Client: The target is a DUF2188 domain-containing protein from Cupriavidus: MPNIHVVPADNGWTVEHAGGGDGTTFPSQEEAVRAGTEQAKREKVELLVHGRDGQIQEPNSFGNDPRDIKG

The starting antibody Fv, with heavy (HC) and light (LC) chains each numbered sequentially, is: VH: EVKLVESEGGLVQPGSSMKFSCTASGFTFRRFIMAWVRQVPGKGLEWVANIYPNGSYTDYLDSLKSRFIISRDNAKNILYLQMSSLKSEDTATYYCARVIPTRGGDYWGQGTTLTVSS VL: DIVMTQSQKFMSTSVGDRVSVTCKASQNIKKRLAWYQQKPGQSPKALIYSASTRFSGVPDRFTGSGSGTDFTLTINNVQSEDLAYFCQQYFKSPVTFGGGTKLEIK

The predicted pose of the binder on its target:
Amino acid sequence: MPNIHVVPADNGWTVEHAGGGDGTTFPSQEEAVRAGTEQAKREKVELLVHGRDGQIQEPNSFGNDPRDIKG
Amino acid sequence: EVKLVESEGGLVQPGSSMKFSCTASGFTFRRFIMAWVRQVPGKGLEWVANIYPNGSYTDYLDSLKSRFIISRDNAKNILYLQMSSLKSEDTATYYCARVIPTRGGDYWGQGTTLTVSS
Amino acid sequence: DIVMTQSQKFMSTSVGDRVSVTCKASQNIKKRLAWYQQKPGQSPKALIYSASTRFSGVPDRFTGSGSGTDFTLTINNVQSEDLAYFCQQYFKSPVTFGGGTKLEIK
């Protein structure tokens, strides 16, 4: 399964697979990350969160302990 | 200043292998998706491959994935393209590009030319 | 794969004109469309992303419009250089480009 990405969008944040074509948009980054995290856990892939400047955070860069991010 | 500098190109025979590198500076390389895009005479621009920040996910043009390998060295800020079993249709100018998924390729190198000819 | 079609390969124009370059996608790509400019002998330069948003430093004489399948790059006050313009979808892998439109300045 491709990894899950949280990317900025107009008035929100989109959760999509690498390669695109299937995004769901949430009102806030926190909501998108929550949904994306659950999906990434379910599919056993990594979650990558993008900043508005295009930088991608490492999977455990949310300030959480690495054991909070299922890989 | 974002800079992407591709290694020198060359003339090779069909069946040969070649490896391009792209040295990145002016940004946090390890945090960006990077790509190779080629400009093929008669076909224009063609996406070759991209590679995600941790290197664990790569994506290729289907026709090339058996012969081309994209890789990166995040410690040295270098993107690579290993090309094997080269054919005349691989003749192109190859560009290193930085990718933002919501914007496309925002910075491009100057390009490096591969010519595959007997 | 999503096919991007730029039906005009060449367009004749004059310095100061207003020109519209079109791009059609073979399926709905929402607004995941970029435009690039390429000068002879140079690499592509990013102009527009999300169909209508200019990259930083791009003059406002370049405007993008469209959504879904039909997209337009409008160039006001065409300059004296021969330039090519390419569209690109990044809605779905594999990323694909239009064949390009070259302006011929007369």

Consultant: Every structure and outcome here is computed, not measured.

Client: The first trial is HC F32→Y/Y52→F. HC F32 rests against target G54 and Q55, and HC Y52 against target H5 and A18. What happens?

Consultant: The calculation disfavors it and cannot place the antibody reliably. One ring gains a hydroxyl and the other loses one, so this trial cannot say which matters.

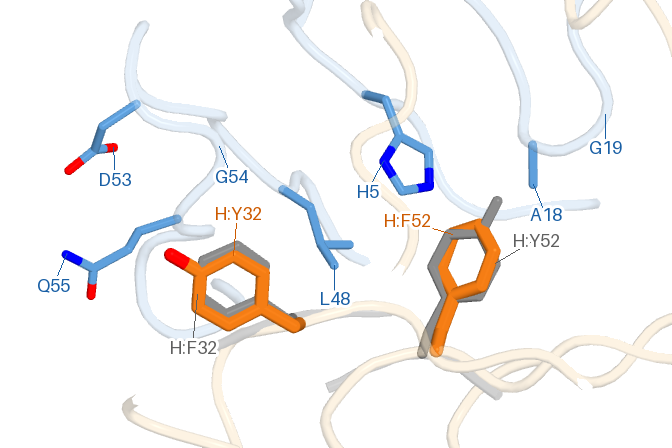
HC F32→Y/Y52→F near target H5, A18, G54 and Q55, with old side chains gray, new ones orange and target residues blue. Only one of the repeated predictions is pictured each time, with dashes for its possible hydrogen bonds; the text follows the consensus of the predictions, so the two can differ.

Client: What about HC T58→I with LC I29→V? Neither residue has a consistent target contact.

Consultant: The pair comes out ahead in the prediction and becomes the incumbent. Neither replacement makes a steady contact either, so the interface does not explain the gain.

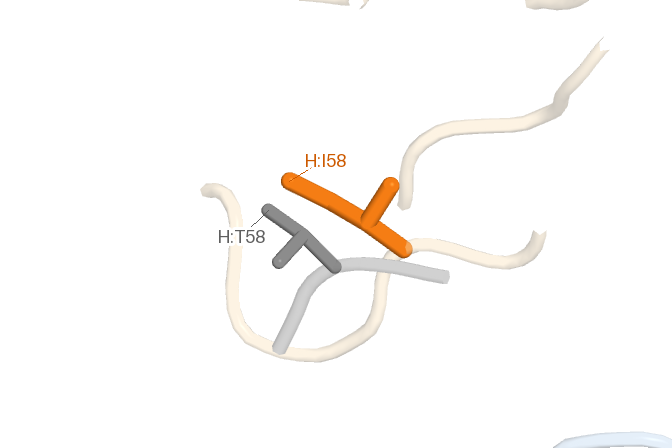
HC T58→I, with no target residue near enough to draw.

Client: Next is HC I33→W/P101→Q. HC I33 touches target I56, and HC P101 touches target H50.

Consultant: The modelled interaction gets weaker. HC W33 spreads across target H5, H50 and I56, while HC Q101 meets target P8. HC Y52 gains a hydrogen bond to target H5, but HC R103 loses its bond to the target R52 backbone. Added bulk or the loss of proline's rigidity may unsettle the fit.

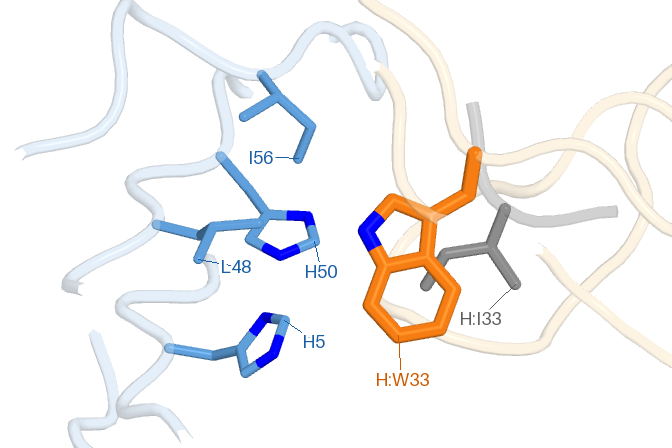
HC I33→W beside target H5, L48, H50 and I56.

Client: And HC S56→K, where the serine only grazes target N3?

Consultant: It falls behind in the prediction. The lysine forms a salt bridge with target E46, but HC Y52 and Y57 both leave target A18, meeting target L48 and E46 respectively. Fitting the long side chain may cost more than the charge pair returns.

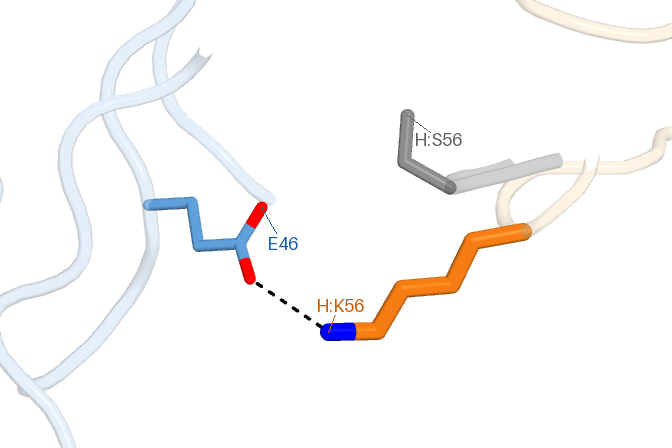
HC S56→K and target E46, with the old binder laid onto the new pose.

Client: How does HC F32→Y fare alone, at that contact with target G54 and Q55?

Consultant: It is about level in the calculation, so the incumbent stays. Tyrosine keeps both contacts. That points to HC Y52→F, or the combination, as the first trial's problem, although the background has since changed.

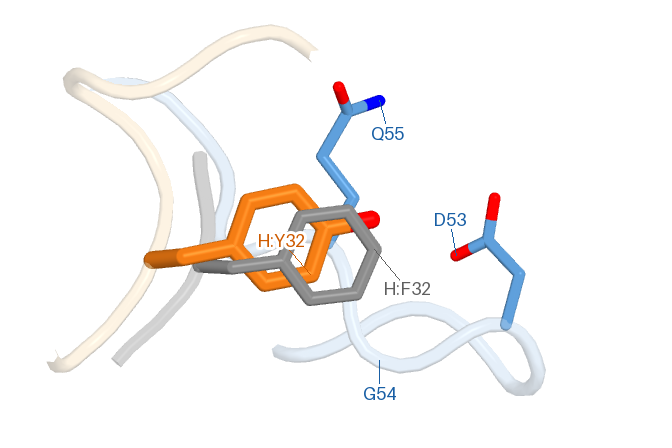
HC F32→Y beside target D53, G54 and Q55.

Client: Take HC I33→P with LC K92→Y. The isoleucine lies against target I56, the lysine against target G21.

Consultant: The prediction puts this far behind, with no dependable binding arrangement. Proline could distort the first HC loop, or tyrosine could crowd the target's glycine-rich loop.

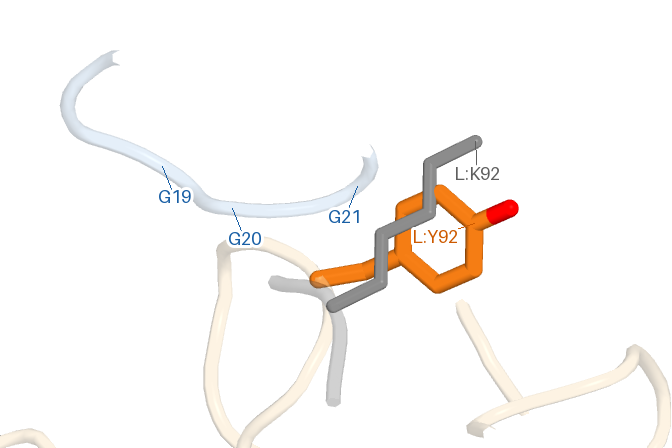
LC K92→Y near target G19, G20 and G21.

Client: Now HC I100→E/R103→D. HC I100 contacts target G54, and HC R103 hydrogen-bonds to the target R52 backbone.

Consultant: These mutations are strongly disfavored by the calculation, and the complex is too uncertain to read contacts from. Two acids near target D53 may be repelled, and aspartate cannot donate a side-chain hydrogen bond as arginine does.

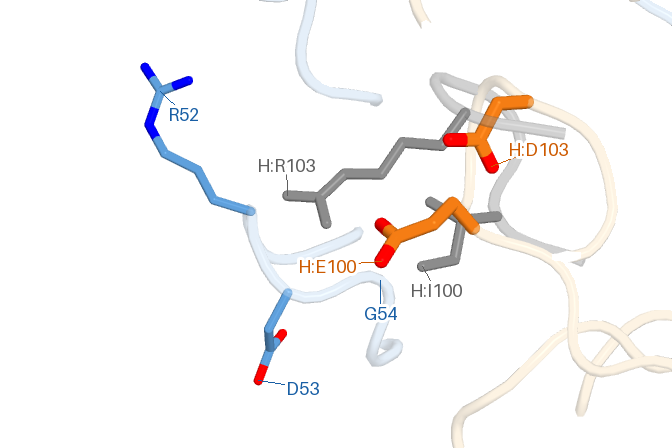
HC I100→E/R103→D near target R52, D53 and G54.

Client: What of HC R31→N with LC S93→Y? HC R31 leans on target Q55 and hydrogen-bonds to the target I56 backbone through both its main chain and side chain. LC S93 has a backbone bond with target G19.

Consultant: Predicted binding weakens. Both main-chain bonds survive, and HC N31 adds a bond to target Q55, but the side-chain bond to target I56 is gone. Arginine's reach may matter, though the LC tyrosine could also be responsible.

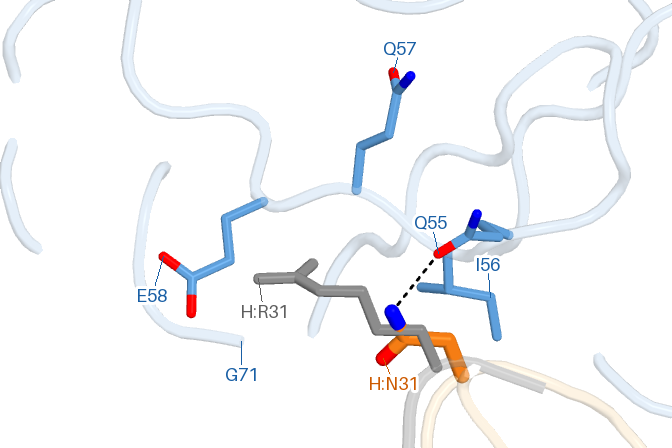
HC R31→N beside target Q55, I56, Q57 and E58.

Client: Suppose HC F32→W replaces the ring lying against target G54 and Q55.

Consultant: That is disfavored by the calculation. Tryptophan keeps both contacts and adds target D53, so touching more is not enough. Since tyrosine is tolerated, this spot probably suits a single ring better than a fused pair.

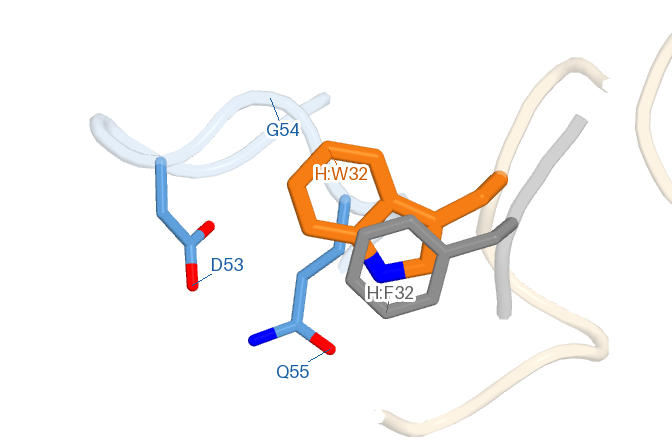
HC F32→W beside target D53, G54 and Q55.

Client: Then HC R103→K with LC F91→R? HC R103 bonds to the target R52 backbone, while LC F91 lies against target G21 and shares a backbone bond with it.

Consultant: The modelled interaction gets much weaker, and the antibody's placement becomes uncertain. Lysine keeps the charge but lacks arginine's branched array of donors, and the LC mutation trades an aromatic surface for a charge. Either could hurt.

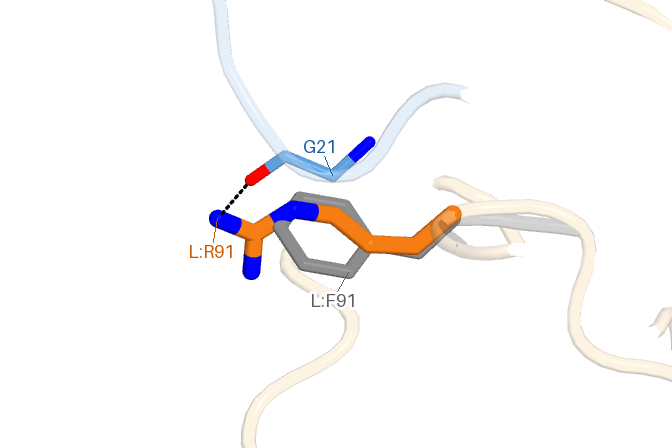
LC F91→R near target G21.

Client: Consider HC F32→G with LC R32→P. The phenylalanine covers target G54 and Q55, and the arginine forms a salt bridge with target E16.

Consultant: This lands far behind in the prediction, without a trustworthy complex. The mutations remove a ring and a charge while altering the flexibility of two loops, so there are several plausible causes.

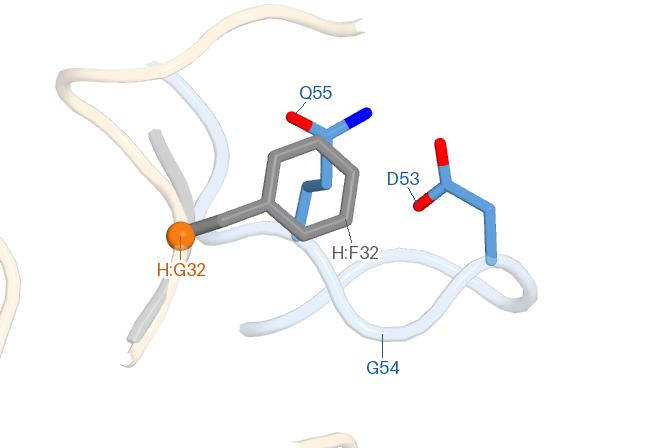
HC F32→G near target D53, G54 and Q55.

Client: How about HC R103→Y with LC K92→N, changing the contacts with the target R52 backbone and target G21?

Consultant: The calculation strongly disfavors it and settles on no clear arrangement. Both long, positive side chains are gone. Every replacement of HC R103 so far accompanies a large predicted loss, which suggests arginine matters, but each has a partner mutation.

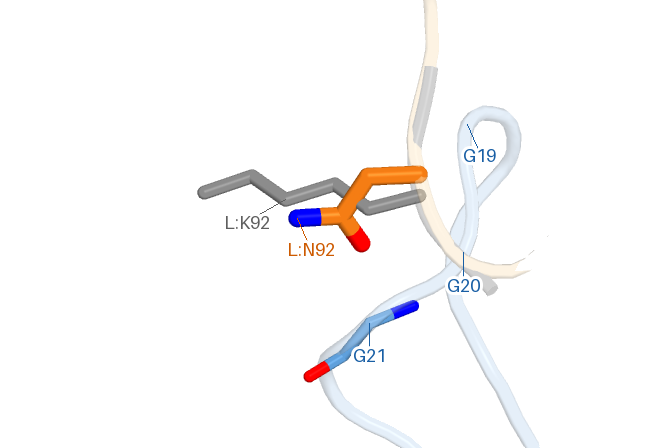
LC K92→N near target G19, G20 and G21.

Client: Next, HC Y57→F with LC R32→W. HC Y57 touches target A18, and LC R32 pairs with target E16.

Consultant: Predicted binding drops sharply, leaving no reliable geometry. Tryptophan cannot form the salt bridge, which seems the likelier cause, but the missing HC hydroxyl is not tested separately.

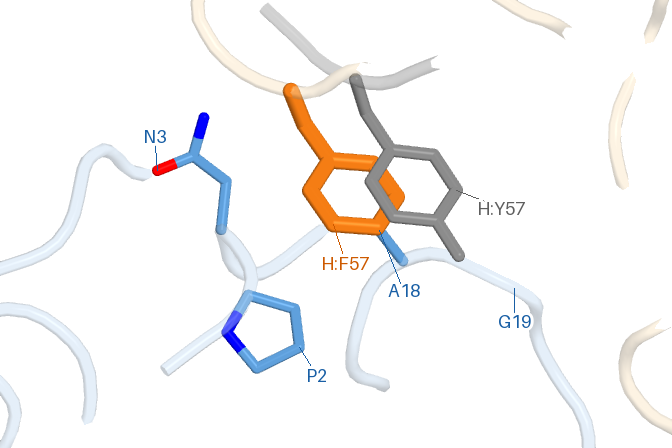
HC Y57→F near target P2, N3, A18 and G19.

Client: What does HC Y52→N/N54→H do? HC Y52 sits against target H5 and A18, while HC N54 just brushes target E46.

Consultant: It is favored by the calculation and becomes the incumbent. HC N52 only skims target N3, E46 and L48, and HC H54 is still at the fringe of target E46. HC S56 gains a hydrogen bond to target E46, while HC T102 loses contact with target P8. Removing the large ring may let the loop settle, though neither mutation earns the credit alone.

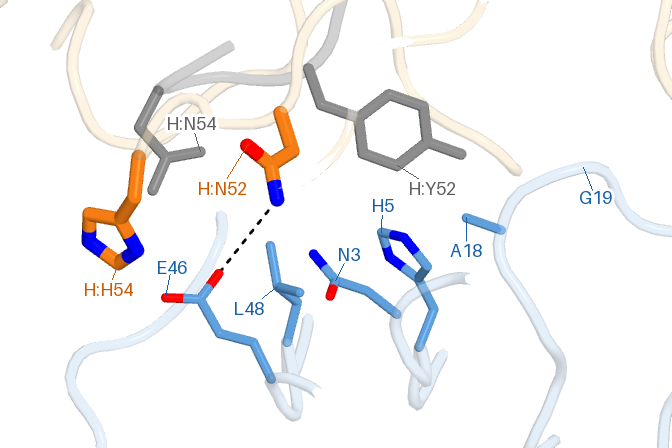
HC Y52→N/N54→H near target N3, H5, A18, E46 and L48.

Client: And HC R31→T with LC R32→K? HC R31 touches target Q55 and I56, with a backbone bond to the latter, and LC R32 has its salt bridge to target E16.

Consultant: The pair comes out far behind, and the prediction offers no firm placement. Lysine keeps the positive charge, so either target E16 needs arginine's geometry, or threonine suits the HC site poorly, or both.

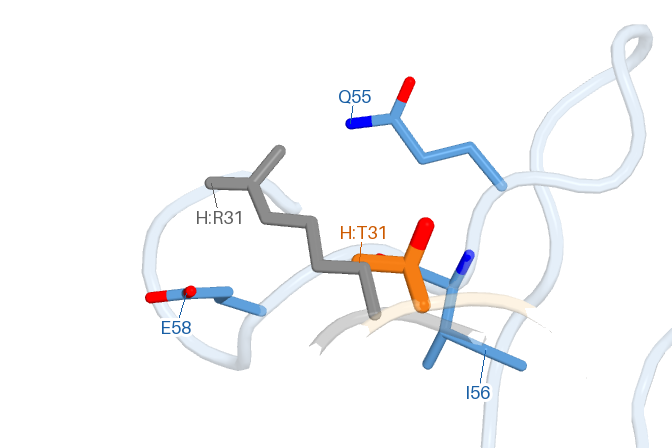
HC R31→T near target Q55, I56 and E58.

Client: What about HC N52→E alone? The asparagine makes only glancing contact with target N3, E46 and L48.

Consultant: The modelled interaction gets much stronger, making this the incumbent. Glutamate hydrogen-bonds to target N3 and H5 and lies against that histidine. It is a carbon longer than asparagine, and both its oxygens accept hydrogen bonds, which probably lets it engage both partners. A preference for polar groups here would also fit the setback when phenylalanine replaced tyrosine.

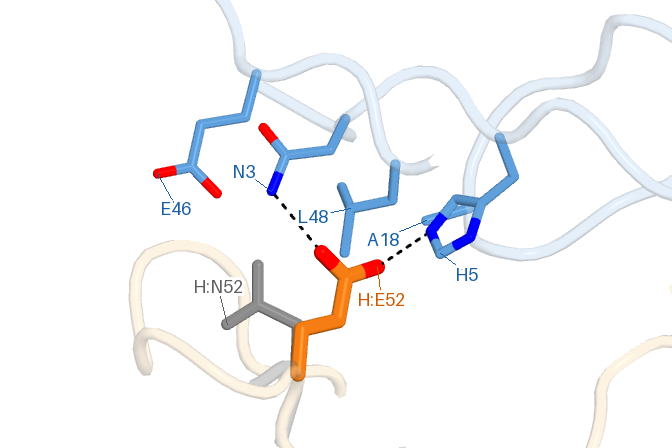
HC N52→E near target N3, H5, A18, E46 and L48.

Client: Now HC Y57→P/T102→L. HC Y57 rests on target P2 and A18, and HC T102 on target V7.

Consultant: It comes out behind in the prediction. HC P57 has no steady target contact, and HC L102 meets target P8 instead of V7. Despite new contacts, including HC I58 with target A18, HC S56 loses its hydrogen bonds to target N3 and E46. Proline may reshape that loop, though the leucine could contribute.

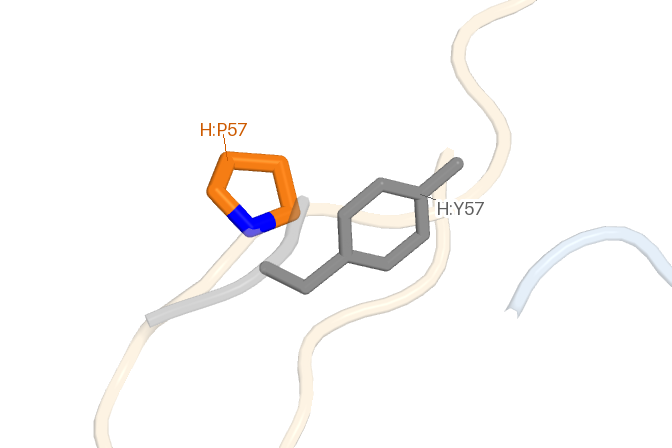
HC Y57→P, with the old binder laid onto the new pose and no target residue near enough to draw.

Client: Which design is best overall?

Consultant: The one carrying HC Y52→E/N54→H/T58→I and LC I29→V. It is far ahead of the start in the prediction, with a confidently modelled interface. Its sequence is: VH: EVKLVESEGGLVQPGSSMKFSCTASGFTFRRFIMAWVRQVPGKGLEWVANIEPHGSYIDYLDSLKSRFIISRDNAKNILYLQMSSLKSEDTATYYCARVIPTRGGDYWGQGTTLTVSS VL: DIVMTQSQKFMSTSVGDRVSVTCKASQNVKKRLAWYQQKPGQSPKALIYSASTRFSGVPDRFTGSGSGTDFTLTINNVQSEDLAYFCQQYFKSPVTFGGGTKLEIK

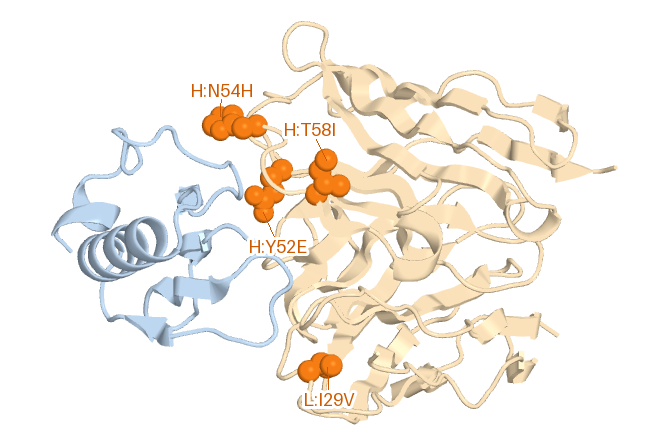
The whole final complex, with the target pale blue, the binder pale orange and side chains that differ from the start as orange spheres.

Client: So what does this target want from a binder?

Consultant: The predictions favor a polar network at target N3, H5 and E46. The clearest evidence is for glutamate at HC 52, bonding to the first two. HC S56 bonds to target N3 and E46, HC H54 also bonds to target E46, and HC Y57 covers target P2 and A18.

Along target R52 to E58, they favor a single aromatic ring at HC 32, with nonpolar HC P53 and I100 nearby. Arginines make a salt bridge at HC 30, a main-chain bond at HC 31 and a bond to the target backbone at HC 103. Compact HC P101 and T102 meet target V7. On the other flank, LC R32 pairs with target E16, while LC F91, K92 and S93 hold the target's glycine loop, partly through backbone bonds. Support for these residues comes mostly from modelled contacts and paired mutations.

The calculation disfavors tryptophan at HC 32 and lysine at HC 56, even though each adds a contact. It also argues against replacing HC R31, HC R103 or LC R32, or putting new prolines into the contact loops, though those mutations are never tested alone.